Designing a minibinder against a DUF2240 domain-containing protein

The site on this DUF2240 domain-containing protein, from unclassified Thermoplasmata, mixes leucines and isoleucines with charged and polar groups on helices and loops. A binder has to cover the greasy patches while repaying any polar group that it takes away from water. Every structure here was computed, and every verdict on binding is a prediction from a modeled interface, with nothing measured.

The target sequence was: MPSEAEIIIAFIFKRSGKVELSFSEMYLTLSMDLKWFTPDNAKKFINNALKQQLLFKKAEVLRPGFEINKINVPFGFNPAGKNLYKDEKKPTEISIFDEIVEKISRKNRIKKEDIYEKIKKIEQEKNINSDVATLLVFKEFGINLEKFYEKIEIK

The starting 66-residue minibinder was: SAFWRIRENYERGRLSLQYLRGILEEVSDEDLREMRRFKRRELAGDDEIRAAFDILIDIAERLRNR

Predicted starting complex, target first:
Amino acid sequence: MPSEAEIIIAFIFKRSGKVELSFSEMYLTLSMDLKWFTPDNAKKFINNALKQQLLFKKAEVLRPGFEINKINVPFGFNPAGKNLYKDEKKPTEISIFDEIVEKISRKNRIKKEDIYEKIKKIEQEKNINSDVATLLVFKEFGINLEKFYEKIEIK
Amino acid sequence: SAFWRIRENYERGRLSLQYLRGILEEVSDEDLREMRRFKRRELAGDDEIRAAFDILIDIAERLRNR
Repeated sequence: MPSEAEIIIAFIFKRSGKVELSFSEMYLTLSMDLKWFTPDNAKKFINNALKQQLLFKKAEVLRPGFEINKINVPFGFNPAGKNLYKDEKKPTEISIFDEIVEKISRKNRIKKEDIYEKIKKIEQEKNINSDVATLLVFKEFGINLEKFYEKIEIK
Repeated sequence: SAFWRIRENYERGRLSLQYLRGILEEVSDEDLREMRRFKRRELAGDDEIRAAFDILIDIAERLRNR
């Protein structure tokens, strides 16, 4: 039977449609988009998955260490971690985080990886945690944060 | 006070909605004035931290108006 960690990893990669995800992309998705983990716990989850060989790091990207297509993700799956937001309504098909990163990338002609690295740099150099650092980067690129506030129940 | 709790979290490297959301809900008008004064006086010269506090202030104001 697959572990919860295997189910989480399979879900993220199936959802993305990608065979590889950067560390920043994965922990920001787990925390900011899915809200399954705090940013710190998402980082711990990924590092533990690397230690358990459920993920492999190659050329600065992460790949699953097992065949994700054989994992059935239960309908309505929500891992044992605390959900930071109580509202269970209307998760979008595409996360608002991913949609905005795509918009920034396209409008400014920069790679998504560069956006994630900018967030990481702010976290490391300014001692600002991931969620606030993400909002800073979005604001820098002219994103109206009101849409985010509505989605995370800050109205 | 909510301002002192926000400042303490900042000084401990926890500028995060994970740690601050509940505190931001308790921010009073006086706390907002203190946050703006702290930003102006103690965070001069660090544009990213000042912008982070602008975000926190914006969130606190929105929570007060809901």

Residues numbered above 100 belong to the target, and lower numbers belong to the binder unless stated otherwise. At the start, binder residues 15 to 18 ran from a loop into helix 2 and lay against the target's I128, N129 and D131. The binder's helix 4 stretched from K126, across L135 and L136, to E146, Y149 and I154. Each variant was made from the running best and compared with it.

Owing to Q18N and R66K, the complex was predicted to weaken. In helix 2, N18 kept the backbone hydrogen bond to D131. At the binder's tail, R66 had only grazed the target, whereas K66 rested against I154 and K155 and hydrogen-bonded to the I154 backbone. R21, however, lost its bond to the I152 backbone. That loss may have outweighed the gains, and the starting design remained the running best.

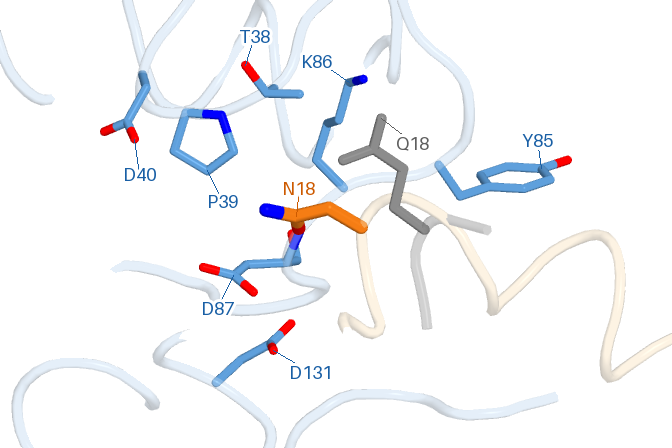
Q18N near the target's D131 and T38, with the old side chain gray, the new one orange and target residues blue. Throughout, dashed lines are the polar contacts of just the one model drawn; the text goes by what most predictions agree on, which may be fewer bonds.

Applied to the running best, S16H and D46N strongly disfavored binding in the model. No reliable bound arrangement emerged. Among the binder's loop residues, S16 had hydrogen-bonded to D131 and D46 had formed a salt bridge with K126. Histidine may be too bulky to replace the small hydroxyl, and asparagine lacks the charge for a salt bridge.

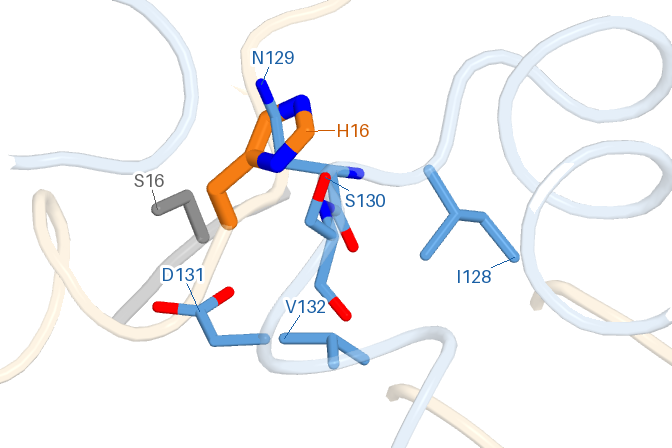
S16H, laid onto the earlier pose, beside the target's N129 and D131.

The sequence containing D46A and I49A was predicted to bind the target more loosely. Its placement was uncertain. D46 had paired with the charge of K126, while I49 in helix 4 had covered K126 and I128. Two alanines probably left this patch short of both charge and nonpolar contact.

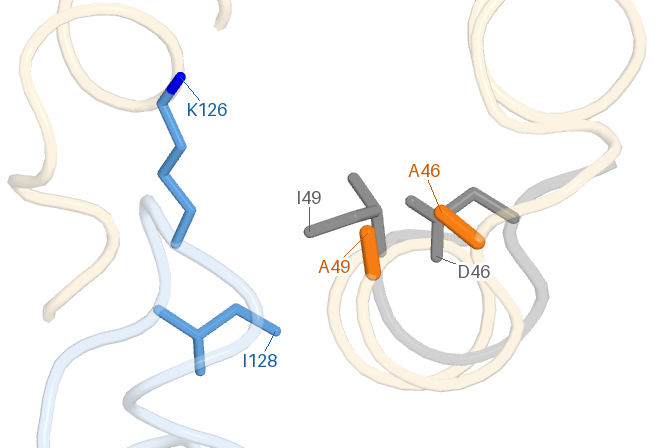
I49A and D46A beside the target's K126 and I128.

Here was the call for D29E, E48T and I49L: predicted binding was up. Position 29, in helix 3, had no lasting target contact before or after. T48 gave up the glutamate's salt bridge but still leaned on K126, and L49 kept contact with I128. Elsewhere, D58 lost its hydrogen bond to Y149 and L63 left I154. These contacts did not explain the gain, but all three changes entered the running best.

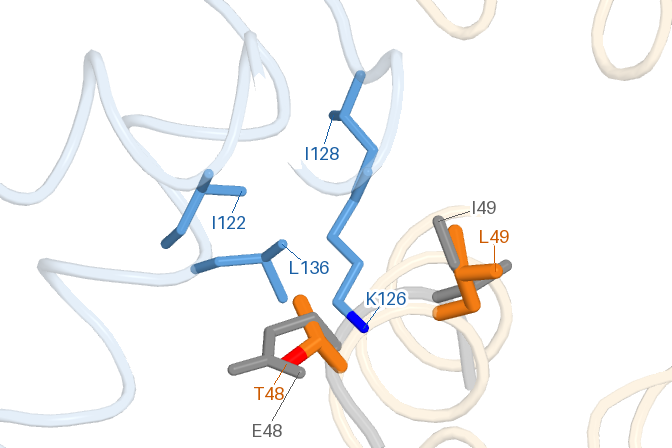
E48T and I49L near the target's K126, I128 and L136.

The pair Q18G and I55A was likely a large setback. The model could not place the binder with confidence. Q18 had bonded to D131 through its backbone, which glycine can also do. I55, in helix 4, had nestled against L135, L136 and L145, and a lone methyl group would probably leave that hydrophobic patch underfilled.

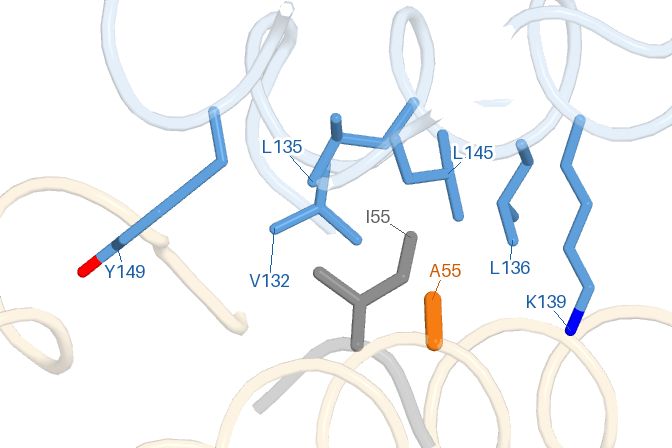
I55A facing the target's L135, L136 and L145.

If tested, a variant with L15K, L49M and R62D would be expected to come out far behind the running best. It had no dependable pose. L15 and L49 had both touched I128, which was now offered a charged lysine and a flexible methionine. R62, in helix 4, had formed salt bridges with E146 and E150, so an aspartate there would plausibly be repelled.

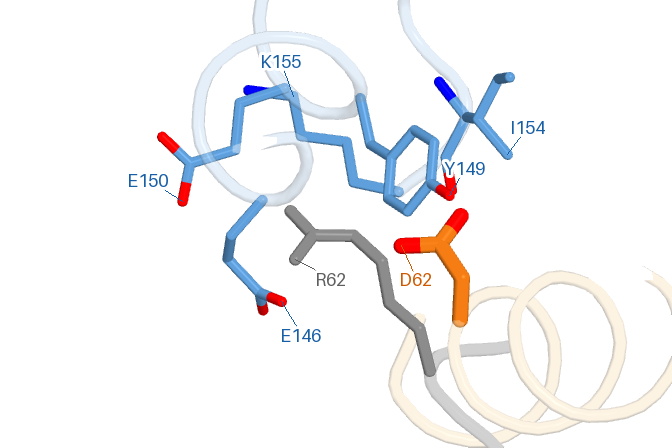
R62D, laid onto the earlier pose, near the target's E146, Y149 and E150.

Owing to L15A and L17Y, the modeled complex weakened sharply. No convincing pose was found. L15 had covered I128, and L17 had fitted against D131 and V132 at the start of helix 2. Alanine may have been too small for the first role, or tyrosine too large for the second.

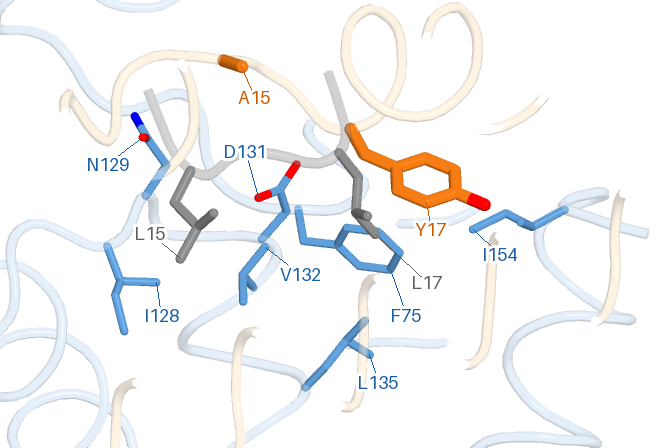
L15A and L17Y, laid onto the earlier pose, near the target's I128, D131 and V132.

Applied to the running best, G13Q and R14N were predicted to disfavor binding heavily. Both original loop residues had only brushed the target. Q13 gained a hydrogen bond and packing with N127, while N14 made no lasting contact. The binder shifted, separating L15 from I128 and L17 from V132 and breaking the bond from S16 to D131. A new contact at the edge apparently could not pay for disturbing its neighbors.

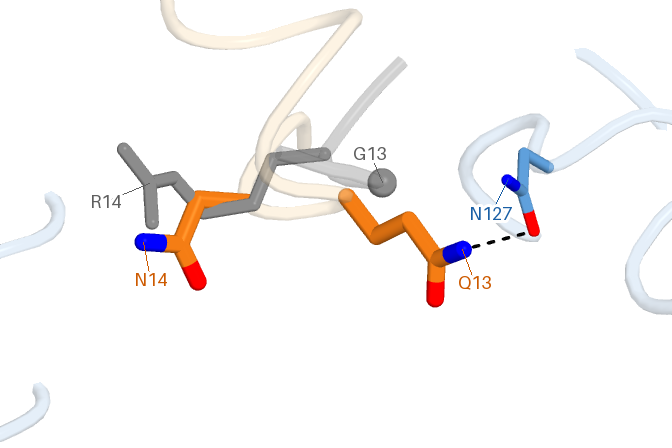
G13Q and R14N with the target's N127.

The sequence containing R14H, S16L and Q18M bound the target far more loosely in the prediction. Its position was unresolved. R14 had scarcely reached N129, and Q18 had met D131 through its backbone. The clearest chemical loss was therefore at position 16, where leucine has no hydroxyl to offer D131, although this variant did not isolate it.

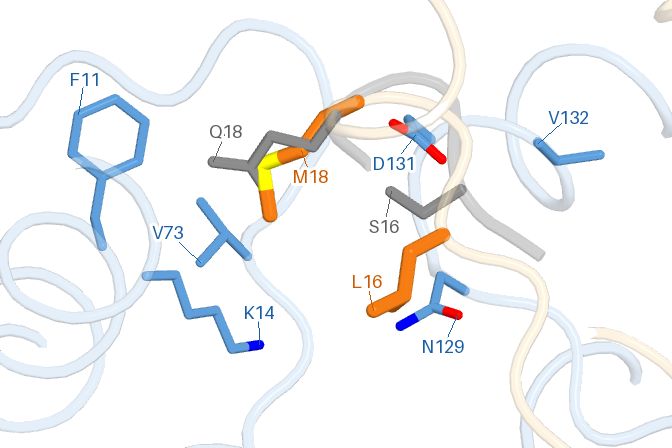
Q18M and S16L, laid onto the earlier pose, near the target's N129 and D131.

The call for G13F, Q18G and I55E was that predicted binding was far down. No trustworthy pose resulted. Phenylalanine replaced a flexible loop glycine near N127 and N129, and position 18, whose backbone had bonded to D131, lost its side chain. Glutamate at 55 would put a charge against the target's leucines, probably at a steep cost in lost hydration.

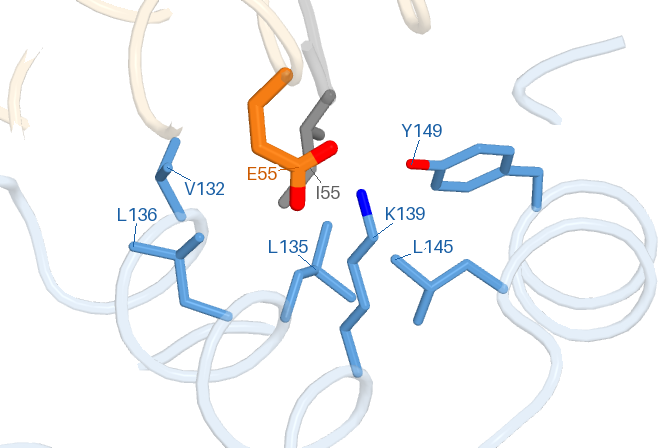
I55E, laid onto the earlier pose, among the target's L135, L136 and L145.

The combination of G13F, S16F and L17P was likely a severe setback. The model settled on no firm arrangement. Besides adding a ring near N127, it removed the serine hydroxyl that had bonded to D131. Proline also lacks a backbone NH, the likely donor in the bond from L17 to that same aspartate.

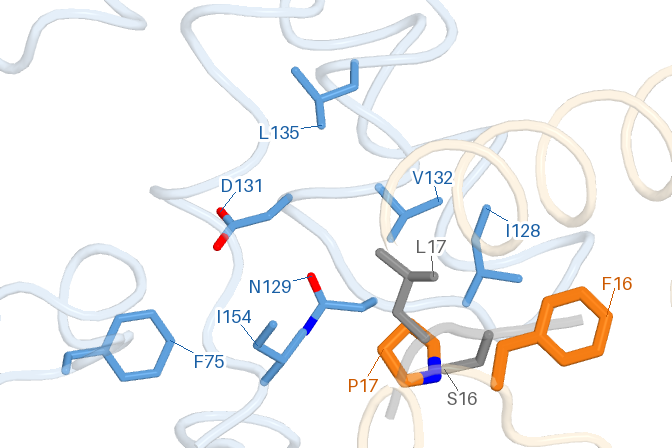
L17P and S16F near the target's N129, D131 and V132.

Were R66Q tested, it would be expected to come out ahead of the running best. R66 had lain against K155, whereas Q66 only skimmed I154 and K155. Elsewhere, Q18 gained contact with the target's T38, and R62 with the side of E146. Removing a positive charge beside a lysine may have eased repulsion. This single change was carried forward.

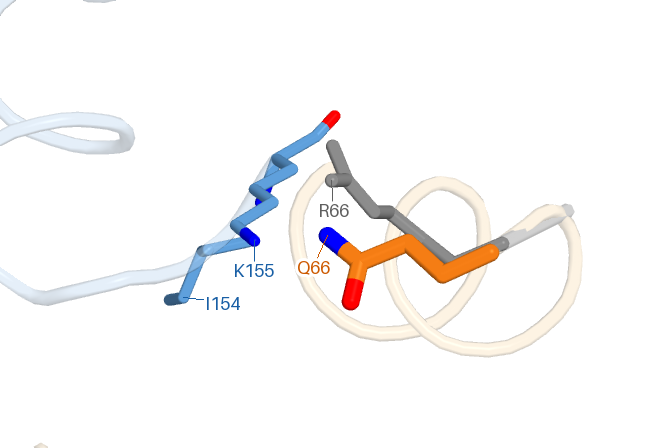
R66Q beside the target's I154 and K155.

Owing to L17I and Q18G, the complex was predicted to strengthen. Both positions kept their backbone bonds to D131, and I17 still fitted against D131 and V132. Y19 and R21 now reached the target's K18 and L28, respectively, and R62 reached K155. I55 left L145, and R62 kept its salt bridge to E146 but no longer packed against it. Helix 2 may have settled more comfortably, and both changes joined the running best. Glycine at 18 was evidently tolerated, which pointed to its partner changes in the earlier setbacks.

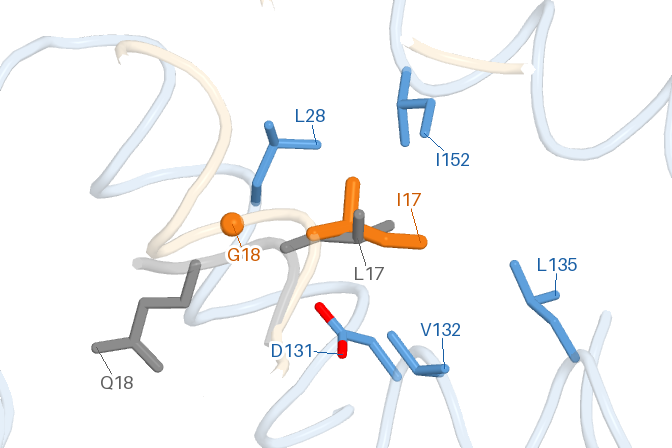
L17I and Q18G near the target's L28, D131 and V132.

Applied to the running best, R14K and R62L greatly disfavored predicted binding. K14 engaged N127, I128 and N129 and made a backbone bond to the target's Q53, while nearby binder residues gained bonds to N127. Yet L15 lost a bond to N129, and Y19 and R21 lost their new packing. L62 retained Y149 but gave up the arginine's salt bridge to E146 and its hold on I154 and K155. The busier loop apparently could not compensate.

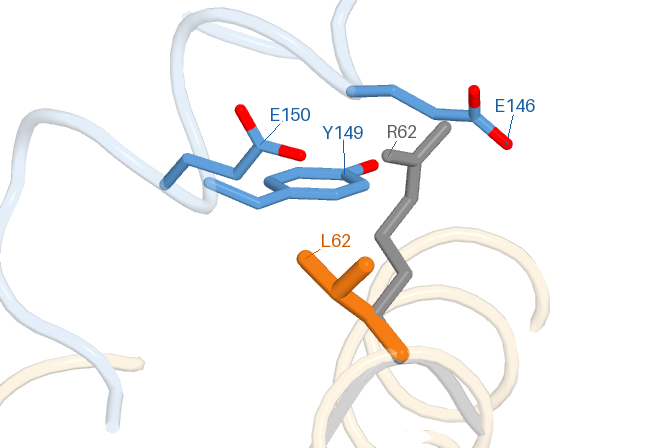
R62L near the target's E146, Y149 and E150.

The sequence containing I17L, R50A and Q66R was computed to bind more loosely. L17 made the same contacts as I17, and position 50 in helix 4 had no stable partner either way. Q66, which by then hydrogen-bonded to the E153 backbone, gave way to an arginine against K155. Y19 and R21 changed partners, and R62 left I154. The result agreed with the earlier preference for glutamine at 66, without isolating it.

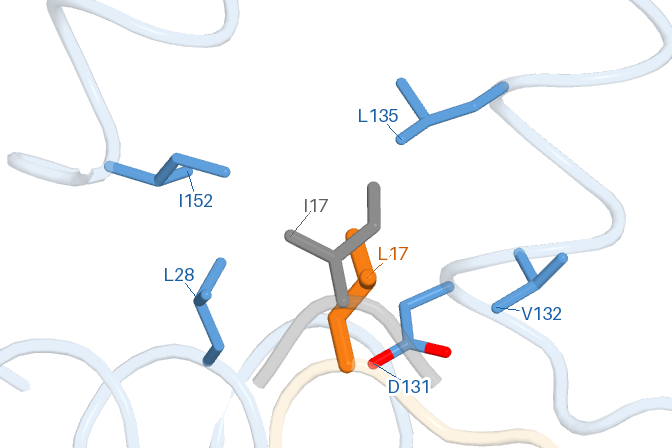
I17L near the target's L28, D131 and V132.

Here was the call for L15M, D46S and R62Y: modeled binding was sharply down. M15 kept the backbone bonds to N129 but lost I128, and S46 hardly reached K126. Y62 lay against Y149 and E150 with no salt bridge to E146, and I59 left I154. D58 gained a salt bridge with K139, but that seemingly fell short of replacing the lost charge pairs at both ends of helix 4.

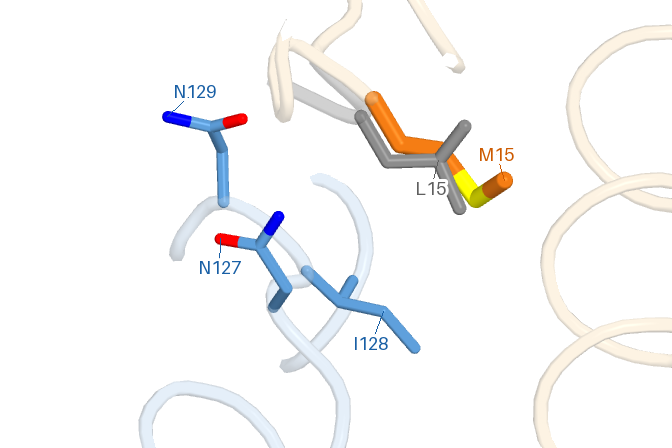
L15M beside the target's N127, I128 and N129.

The pair A51V and R62M was likely a major setback. In helix 4, V51 reached L136 and K139 where alanine had made only glancing contact, and packing increased around T48, I55 and D58. M62 touched Y149 and E150 but could not pair with E146, while R21 left the target's L28 and Q66 lost its bond to E153. Added nonpolar contact again seemed a poor substitute for arginine.

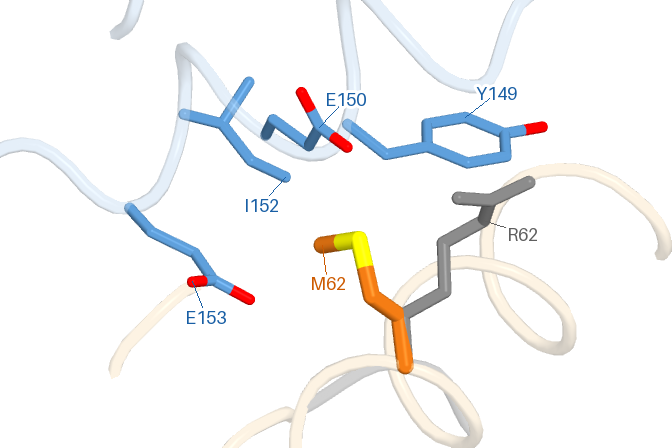
R62M near the target's Y149 and E150.

The best design overall carried L17I, Q18G, D29E, E48T, I49L and R66Q. It was predicted to bind far better than the start, with a confidently modeled interface.

Its sequence was: SAFWRIRENYERGRLSIGYLRGILEEVSEEDLREMRRFKRRELAGDDTLRAAFDILIDIAERLRNQ

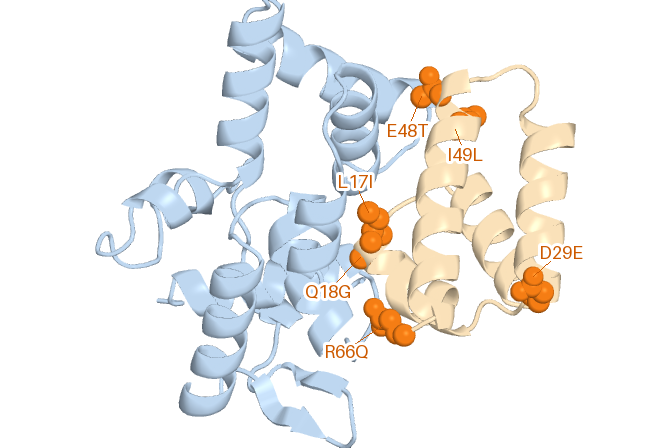
The final complex, with the target pale blue, the binder pale orange and side chains that differ from the start as orange spheres.

The predictions favored a binder whose residues 15 to 18 offer backbone hydrogen bonds to the target's N129 and D131. That segment did best with leucine at 15 against I128, a small hydroxyl at 16 for D131, and isoleucine at 17 paired with glycine at 18. Along helix 4, they favored nonpolar side chains at 49, 52, 55 and 59 to cover I128, L135, L136, Y149 and I154. Charge pairs flanked that strip, with D46 for K126 and R62 for E146, and neutral glutamine suited the tail near K155.

The predictions disfavored bulk at 13 or 16, tyrosine or proline at 17, a small or charged residue at 55, and every replacement tried at 15, 46 and 62. These warnings all came from combined changes, so the blame on any one position remains an inference. New contacts at the rim generally did not help when the established ones were lost.